The target is a bacterial antitoxin of the YwqK family, and the sequence used here may be just one domain of it. The binding site spreads over its strands and neighbouring loops, where aromatic side chains lie among charged ones.

Target sequence: MGAEEFGGDGVHVERHRDGSVRARGPVLDGKPEGYWEWFRLDGTKLRSGHFTDGEPVGEWATYDRQGRLYKTTQR

The binder is an antibody Fv, made of heavy chain (HC) and light chain (LC) variable domains.

Starting design: VH: QITLKESGPTLVKPTQTLTLTCTVSGFSVNYASVHWIRQPPGKALEWLGVILLKGRTSYNAAFMSRLTITKDNSKNQVVLTMNNMDPVDTATYYCARLYPLFPALDYWGQGTLVTVSS VL: DIQMTQSPSSLSASVGDRVTITCKASQDALNIIAWYQQKPGKAPKLLIYDAEELETGVPDRFSGSGYGTDFTFTISSLQPEDIATYFCQQGVQFPRTFGQGTKLEIK

A model of the two together, with the target as the first chain:
Amino acid sequence: MGAEEFGGDGVHVERHRDGSVRARGPVLDGKPEGYWEWFRLDGTKLRSGHFTDGEPVGEWATYDRQGRLYKTTQR
Amino acid sequence: QITLKESGPTLVKPTQTLTLTCTVSGFSVNYASVHWIRQPPGKALEWLGVILLKGRTSYNAAFMSRLTITKDNSKNQVVLTMNNMDPVDTATYYCARLYPLFPALDYWGQGTLVTVSS
Amino acid sequence: DIQMTQSPSSLSASVGDRVTITCKASQDALNIIAWYQQKPGKAPKLLIYDAEELETGVPDRFSGSGYGTDFTFTISSLQPEDIATYFCQQGVQFPRTFGQGTKLEIK
């Protein structure tokens, strides 16, 4: 995993070992903020949800390997 | 390079208070949470608790009446305090990091064995 | 609390064998399952997170699968250095809970 703090504000992208997108979303004050999406190595969506001040909030979604909504949870 | 290291006494007497300090390097406790986990000799891991980024704590109910976790952001340290120690609390105590994007403990300290005996 | 029930509790296999360990969660754990390797006298080492994602530097012979309540960890071709105890862990809610562990030995 990334060992470092985020860089500056703006959209941050974490990548799998092959360079494809693993997670992306906004950063504010060095912490996840706003809407974030996670992707599997094959590019299918894994998870989505919101952060405020680095902590999960609101409705979060988990997706199956076909990219279909599996379940939502409240955070 | 990310490291965590537990420090504190290795021998305490029953009824005494245990205080362990987790000192971290390579990341800031402002941006990743530190969890405490213990393992009695030959037994399964037991999650003790966490202090989250904004200072809120969550404790395992089995320990919460005698457990306190605090942090010092300026020293990059997280402190476990456990009151009223008993011989059954003999275990190796670990601190471990959780990066907020991925809900798994990706870096662990080496652990410190704490023996509780008379 | 979510209980993690791991099976088998121990197993013995030969180098090159395929090894499978399972965990069952007492409640829906989504896909928020991690697998750890622990060698004697050492701290656990993260191998797999989100049920199927390999941690950096973990060999391809390790894999995981599952969602909901049933999860599987596999070593496709057992190596001598894989002697360890393996634990699953749910990360979906507090308290975090671990499986009892599976002690893996080489025949």

Binder residues carry HC or LC, and residues without a prefix belong to the target. Numbering runs sequentially along each chain, not by an antibody scheme. Every structure and outcome here is a computed view of the interface, not a laboratory measurement.

## Design 1

Suppose we make HC F102K and HC P103F in the starting design. Is that worth it?

Result: Probably, yes. A gain in binding is predicted, and both replacements enter the running best.

These neighbours sit in CDR-H3. HC P103 only grazes R47, whereas phenylalanine lies against W38, R47 and W60, a surface well suited to an aromatic ring. HC F102K gives up packing with M1, R22 and W38, leaving a faint touch on R22. The new ring plausibly outweighs that loss, though neither replacement is tested alone.

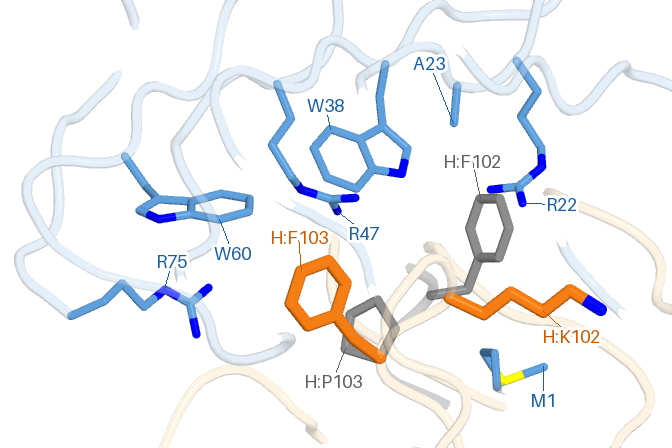
HC F102K and HC P103F near R22, W38, R47 and W60, with old side chains gray, new ones orange and target residues blue. The close-ups each come from a single predicted structure, whose polar contacts are dashed; the text counts only contacts that most of the models share.

## Design 2

Do HC L52F and HC F103R disrupt the binder's association with the target?

Result: Yes, predicted association is severely disrupted, and the running best stands.

In CDR-H2, HC 52 meets E55 with either side chain. HC F103R, however, trades aromatic packing for a positive charge close to R47 and R75. Repulsion and lost packing are the likely costs, despite a new salt bridge from HC R56 to E55.

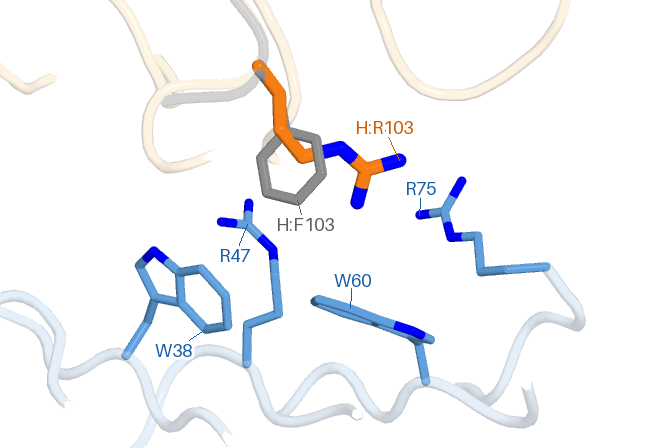
HC F103R beside W38, R47, W60 and R75.

## Design 3

Does the variant with LC D28N and LC E53A show enhanced affinity over the running best?

Result: No, predicted affinity is greatly diminished, and neither is kept.

LC D28, in CDR-L1, forms a salt bridge with K71 and a hydrogen bond with Y70. Asparagine has a similar shape but no charge, and only brushes Y70. In CDR-L2, LC E53A removes a hydrogen bond to H16. Either loss could contribute.

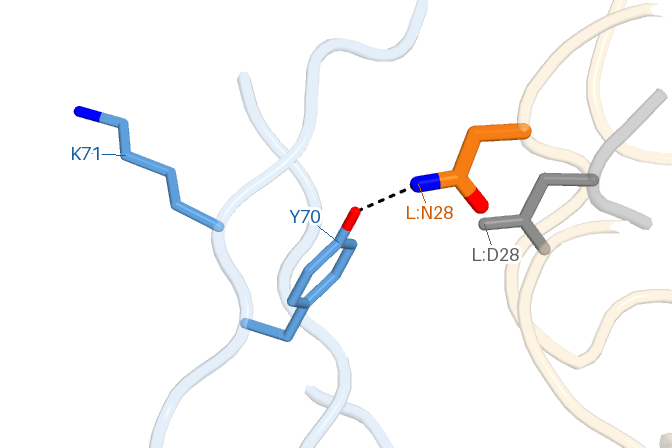
LC D28N beside Y70 and K71.

## Design 4

What happens to binding when LC D28N is paired with LC E53R?

Result: It likely goes down sharply, so the running best is unchanged.

The binder cannot be placed reliably on the target, leaving no new contacts to interpret. Designs 3 and 4 share LC D28N, which casts suspicion on it, but both also remove the acid at LC 53.

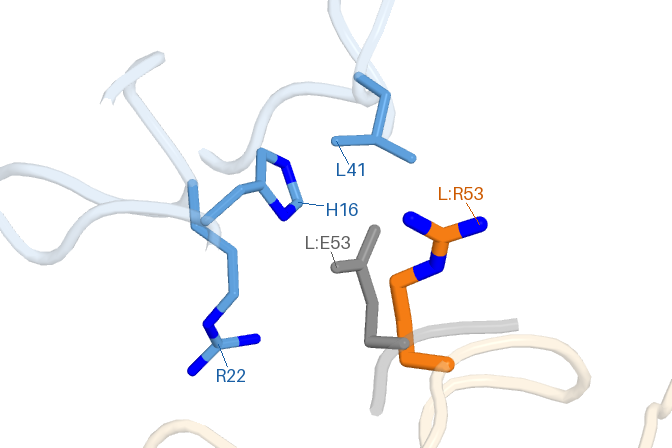
LC E53R with H16, R22 and L41.

## Design 5

Consider HC R97W with LC V92E. Are they worth making?

Result: Not for binding; little change is expected, and neither is carried forward.

LC V92, in CDR-L3, hardly reaches R75, while glutamate gains a salt bridge and a backbone hydrogen bond there. At the base of CDR-H3, HC R97W exchanges a salt bridge with E5 for packing against A3. A gain and a loss may be cancelling.

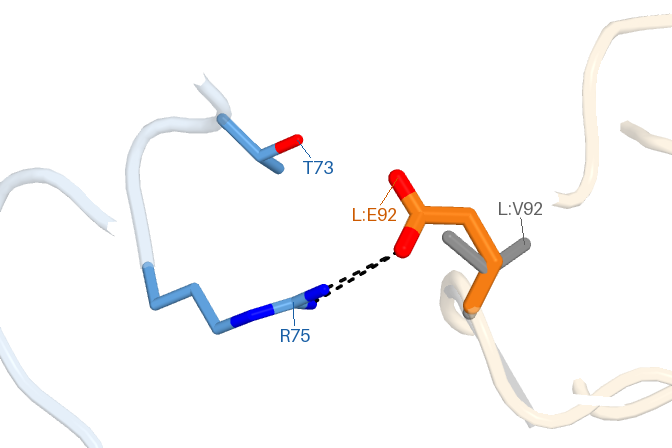
LC V92E beside T73 and R75.

## Design 6

Do HC Y31N and HC L101Y disrupt association?

Result: Yes, modelled association weakens, and the pair is dropped.

HC Y31, in CDR-H1, covers M1, G2, G30 and K31; asparagine retains only K31. HC L101, in CDR-H3, nestles among F6, E14, W36 and F51. Tyrosine preserves its backbone hydrogen bonds to R22 and W38 but exchanges F6 and F51 for H12 and P32, perhaps because the larger, more polar ring fits that hollow less well.

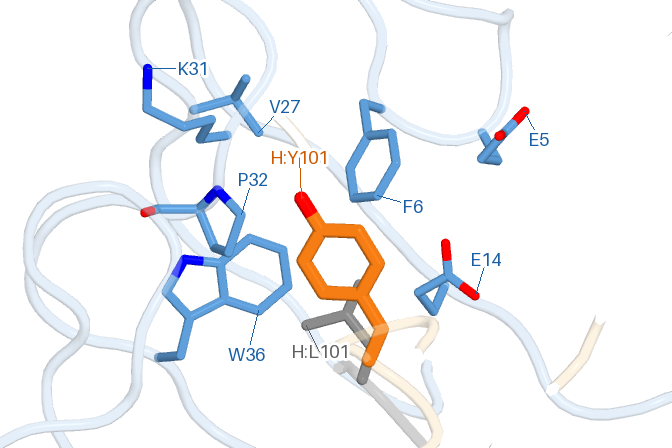
HC L101Y among F6, E14, P32 and W36.

## Design 7

Do HC Y31S and LC D50M enhance affinity over the running best?

Result: No, computed affinity is much diminished, and the running best stays.

No dependable arrangement of the complex emerges, so we can reason only from what is removed. Serine lacks the broad ring of HC Y31, and methionine cannot reproduce the salt bridge from LC D50, in CDR-L2, to R47.

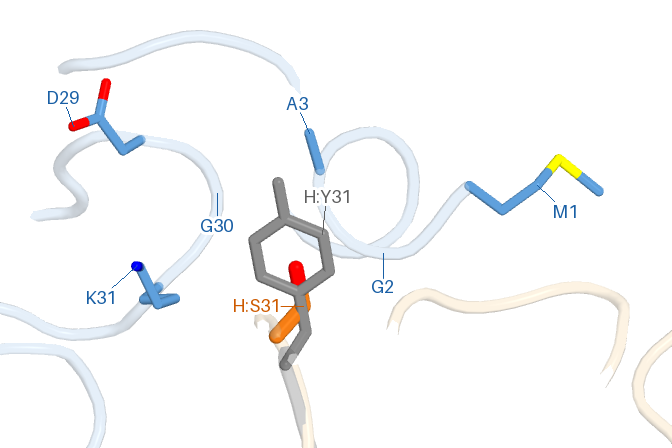
HC Y31S with M1, G2, G30 and K31.

## Design 8

What happens to binding with HC A32Y and LC E53Y?

Result: It likely goes up, and both replacements join the running best.

HC A32, in CDR-H1, just skims M1, whereas tyrosine reaches the ring of F6. HC P100 now meets F6 too. LC E53Y swaps a hydrogen bond to H16 for packing against H16 and L41. Added packing plausibly explains the gain, even though HC R97 loses its salt bridge to E5.

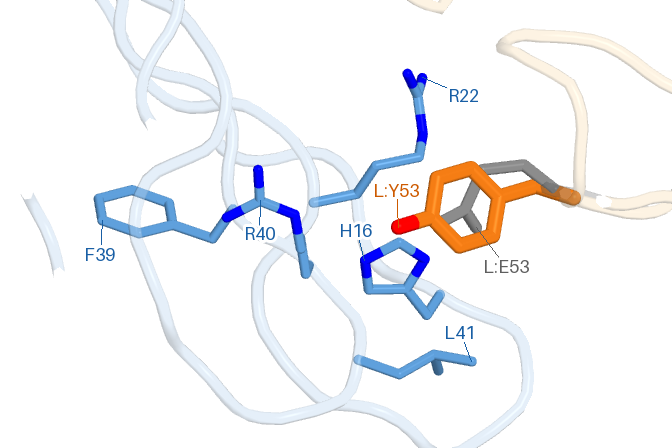
LC E53Y beside H16, R22 and L41.

## Design 9

Would HC K102L and LC N31A be worthwhile?

Result: Not for binding; it is expected to stay about level, and neither is adopted.

HC K102 rests against R22, which leucine scarcely contacts. In CDR-L1, LC N31A gives up packing with L46 and a hydrogen bond to R47. These contacts appear dispensable here, perhaps partly because LC D50 takes up packing with L46.

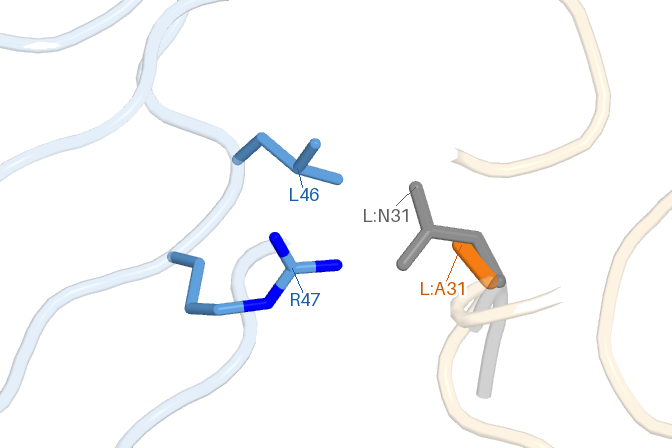
LC N31A beside L46 and R47.

## Design 10

Do LC N31S and LC D50N disrupt association with the target?

Result: Yes, a large disruption is predicted, and the running best holds.

Both new residues still hydrogen-bond to R47, but LC 31 leaves L46 and LC 50 loses its salt bridge to R47. Since design 9 tolerates alanine at LC 31, the missing charge at LC 50 is the likelier cause. A neutral amide seems a poor substitute for a carboxylate facing this arginine.

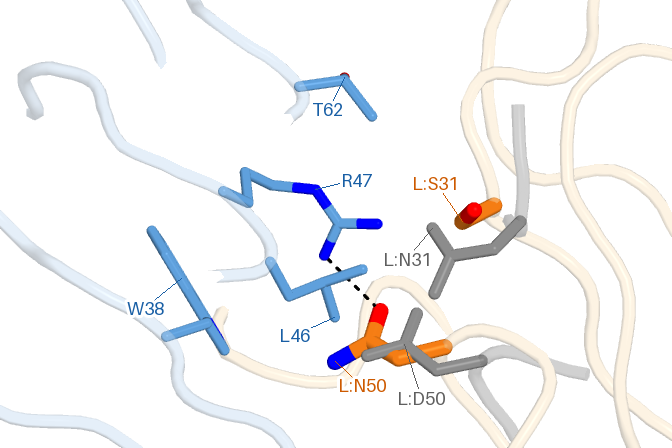
LC N31S and LC D50N near W38, L46 and R47.

## Design 11

Does the variant with HC G26R and HC L101Y show enhanced affinity?

Result: No, modelled affinity falls far below the running best, which is retained.

HC 26, in CDR-H1, makes no lasting target contact either way. HC L101Y again leaves F6 and F51, and HC Y32, HC Y99 and HC P100 all lose F6 as well. Disturbance of this cluster is a reasonable explanation, although replacing a flexible glycine may also matter.

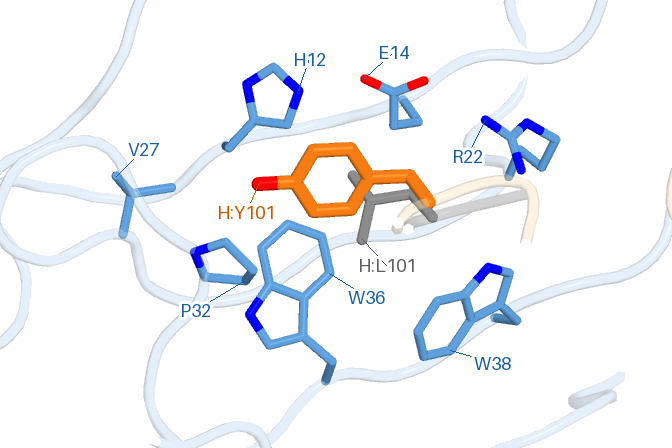
HC L101Y among H12, E14, P32 and W36.

## Design 12

What happens to binding with LC L30T and LC D50F?

Result: It likely drops steeply, and both are set aside.

In CDR-L1, LC L30T leaves Y70 and K71 for T62. LC D50F lays a ring against W38, L46 and R47 but sacrifices the salt bridge to R47. Extra packing apparently cannot make up for what the pair removes.

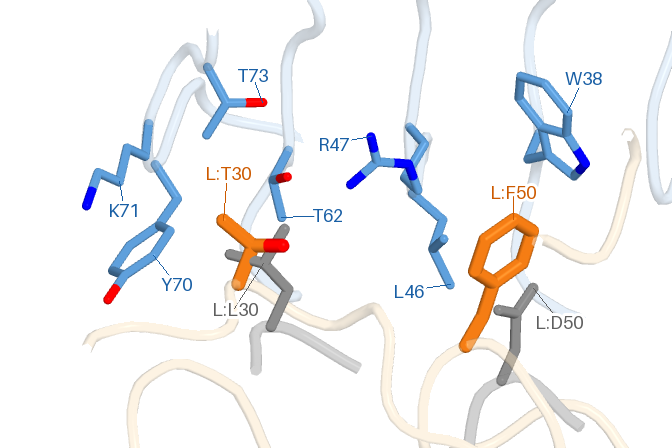
LC L30T and LC D50F near W38, R47, T62, Y70 and K71.

## Design 13

Now take HC Y99M with HC F103P. Is that worth it?

Result: Probably not; binding is predicted to fall a long way, so the running best remains.

HC Y99, in CDR-H3, contacts F6 and hydrogen-bonds to E14. Methionine has no hydroxyl and keeps only F6. Returning HC 103 to proline undoes the packing with R47 and W60. This fits the reading of design 1, though the two losses cannot be separated.

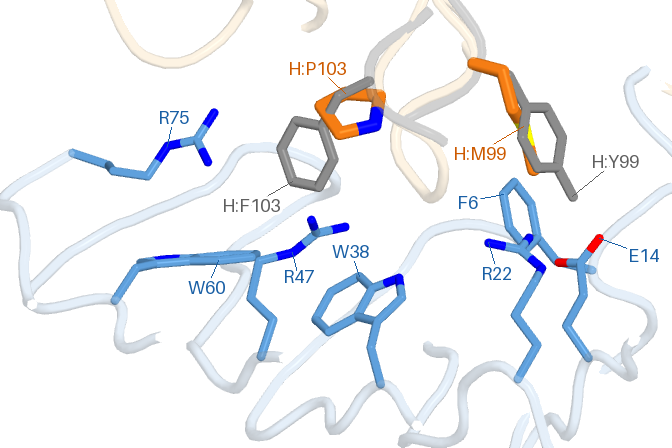
HC Y99M and HC F103P near F6, E14, R47 and W60.

## Design 14

Do HC L52I and LC Y53N disrupt association?

Result: No, predicted association is essentially unaffected, and the running best is kept.

Isoleucine at HC 52 meets E55 as leucine does. LC Y53N loses packing with H16 and L41, only brushing H16 and R22. That tolerance hints that HC A32Y matters more in design 8, without proving it.

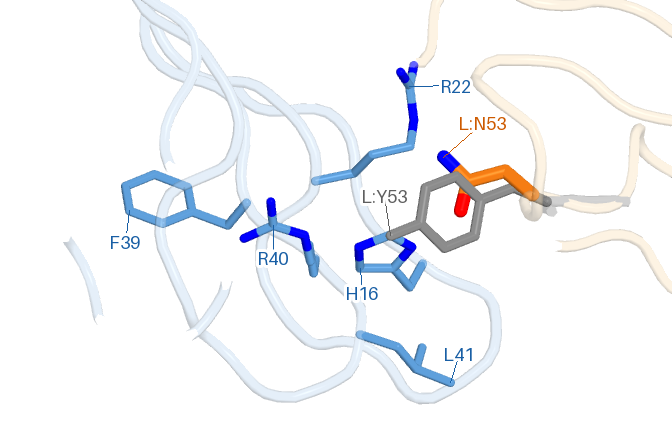
LC Y53N beside H16, R22 and L41.

## Design 15

Do HC S28K and HC L101R enhance affinity over the running best?

Result: No, expected affinity is greatly diminished, and neither is retained.

The modelled complex is too uncertain to supply new contacts. HC S28, in CDR-H1, has no stable contact to lose, so suspicion falls on HC L101R, which would put a charge into the largely nonpolar hollow lined by F6, W36 and F51.

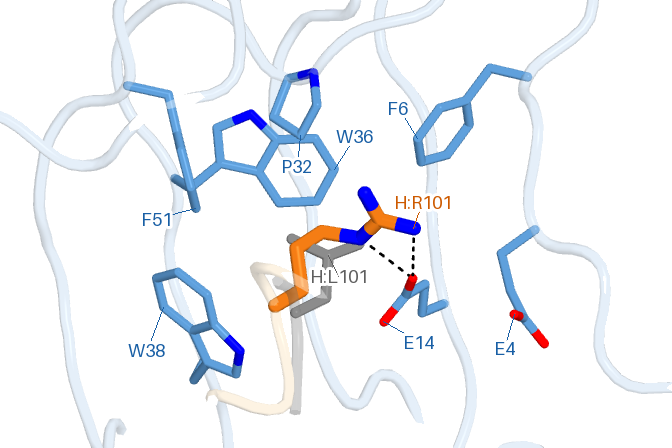
HC L101R with F6, E14, W36 and F51.

## Design 16

What happens to binding with HC G26R and HC Y99G?

Result: It likely goes down a great deal, leaving the running best in place.

Arginine at HC 26 gains only a glancing contact with M1. Glycine at HC 99 loses F6 and E14 entirely, and HC Y32 and HC P100 also come away from F6. The tyrosine may support its neighbours' packing, though HC G26R could share the blame.

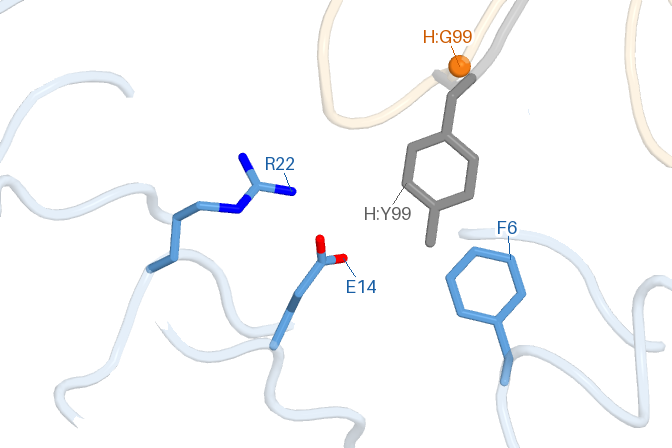
HC Y99G beside F6, E14 and R22.

## Design 17

How about HC P100V with LC V92D? Are they worth making?

Result: Probably, yes. Stronger binding is predicted, and both enter the running best.

In CDR-H3, HC P100V moves its contact from F6 to F51 and P56, a nonpolar patch that suits valine. LC V92D turns a faint touch on R75 into a salt bridge and a backbone hydrogen bond. Glutamate makes the same contacts in design 5 with a different partner and no net gain, so the acid cannot take sole credit.

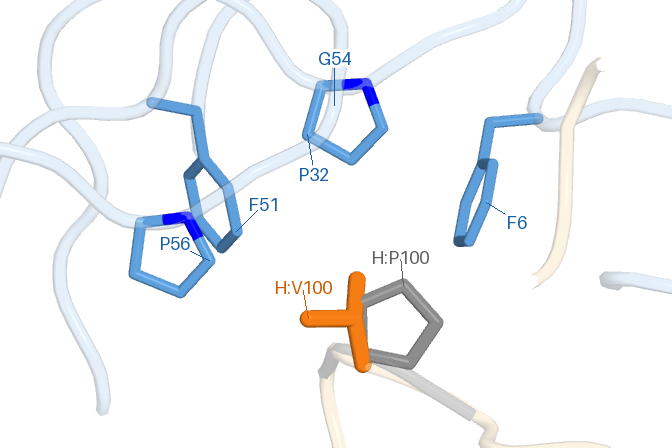
HC P100V among F6, F51 and P56.

## Design 18

Do HC Y31I and LC Y53N disrupt association?

Result: No, computed association is about the same, and the running best is unchanged.

Isoleucine at HC 31 keeps E5 and K31 while exchanging G30 for F6, suggesting that a ring is not required. LC Y53N again gives up packing with H16 and L41 at no evident cost.

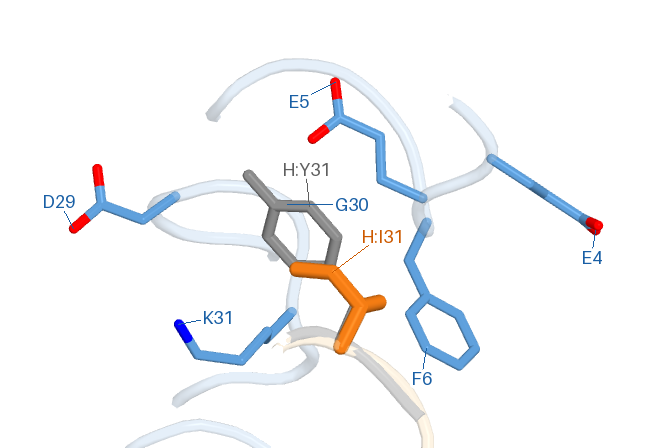
HC Y31I near E5, F6, G30 and K31.

## The overall best

Design 17 is the overall best, with a confidently modelled interface and predicted binding far better than at the start. It carries HC A32Y, HC P100V, HC F102K, HC P103F, LC E53Y and LC V92D.

Final design: VH: QITLKESGPTLVKPTQTLTLTCTVSGFSVNYYSVHWIRQPPGKALEWLGVILLKGRTSYNAAFMSRLTITKDNSKNQVVLTMNNMDPVDTATYYCARLYVLKFALDYWGQGTLVTVSS VL: DIQMTQSPSSLSASVGDRVTITCKASQDALNIIAWYQQKPGKAPKLLIYDAEYLETGVPDRFSGSGYGTDFTFTISSLQPEDIATYFCQQGDQFPRTFGQGTKLEIK

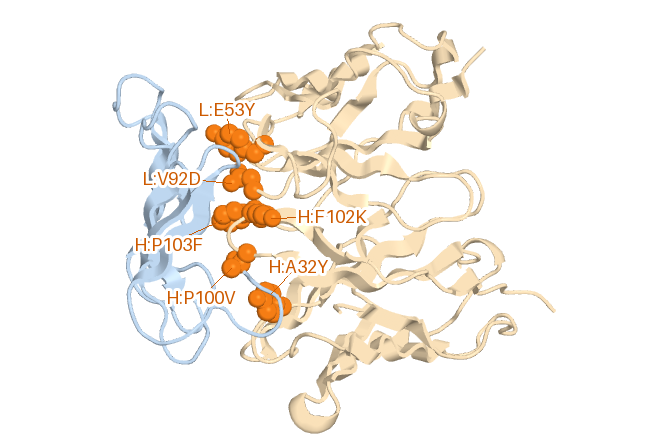
The whole final complex, with the target pale blue, the binder pale orange and side chains that differ from the start as orange spheres.

## What this target wants

Because the replacements come in pairs, preferences at single positions are inferences. The predictions favor a nonpolar and aromatic core in CDR-H3: leucine at HC 101 among F6, W36 and F51, tyrosine at HC 99 against F6 and E14, and phenylalanine at HC 103 against R47 and W60. Tyrosine at HC 32 and valine at HC 100 extend that packing.

Around this core, they favor light chain acids facing the target's basic residues: LC D50 with R47 most consistently, then LC D28 with K71 and LC D92 with R75. There appears to be more freedom for isoleucine at HC 31 or HC 52, leucine at HC 102, alanine at LC 31 and asparagine at LC 53.

The predictions disfavor neutralizing LC D50 or LC D28, placing arginine or proline at HC 103, putting tyrosine or arginine at HC 101, and stripping the ring from HC Y99.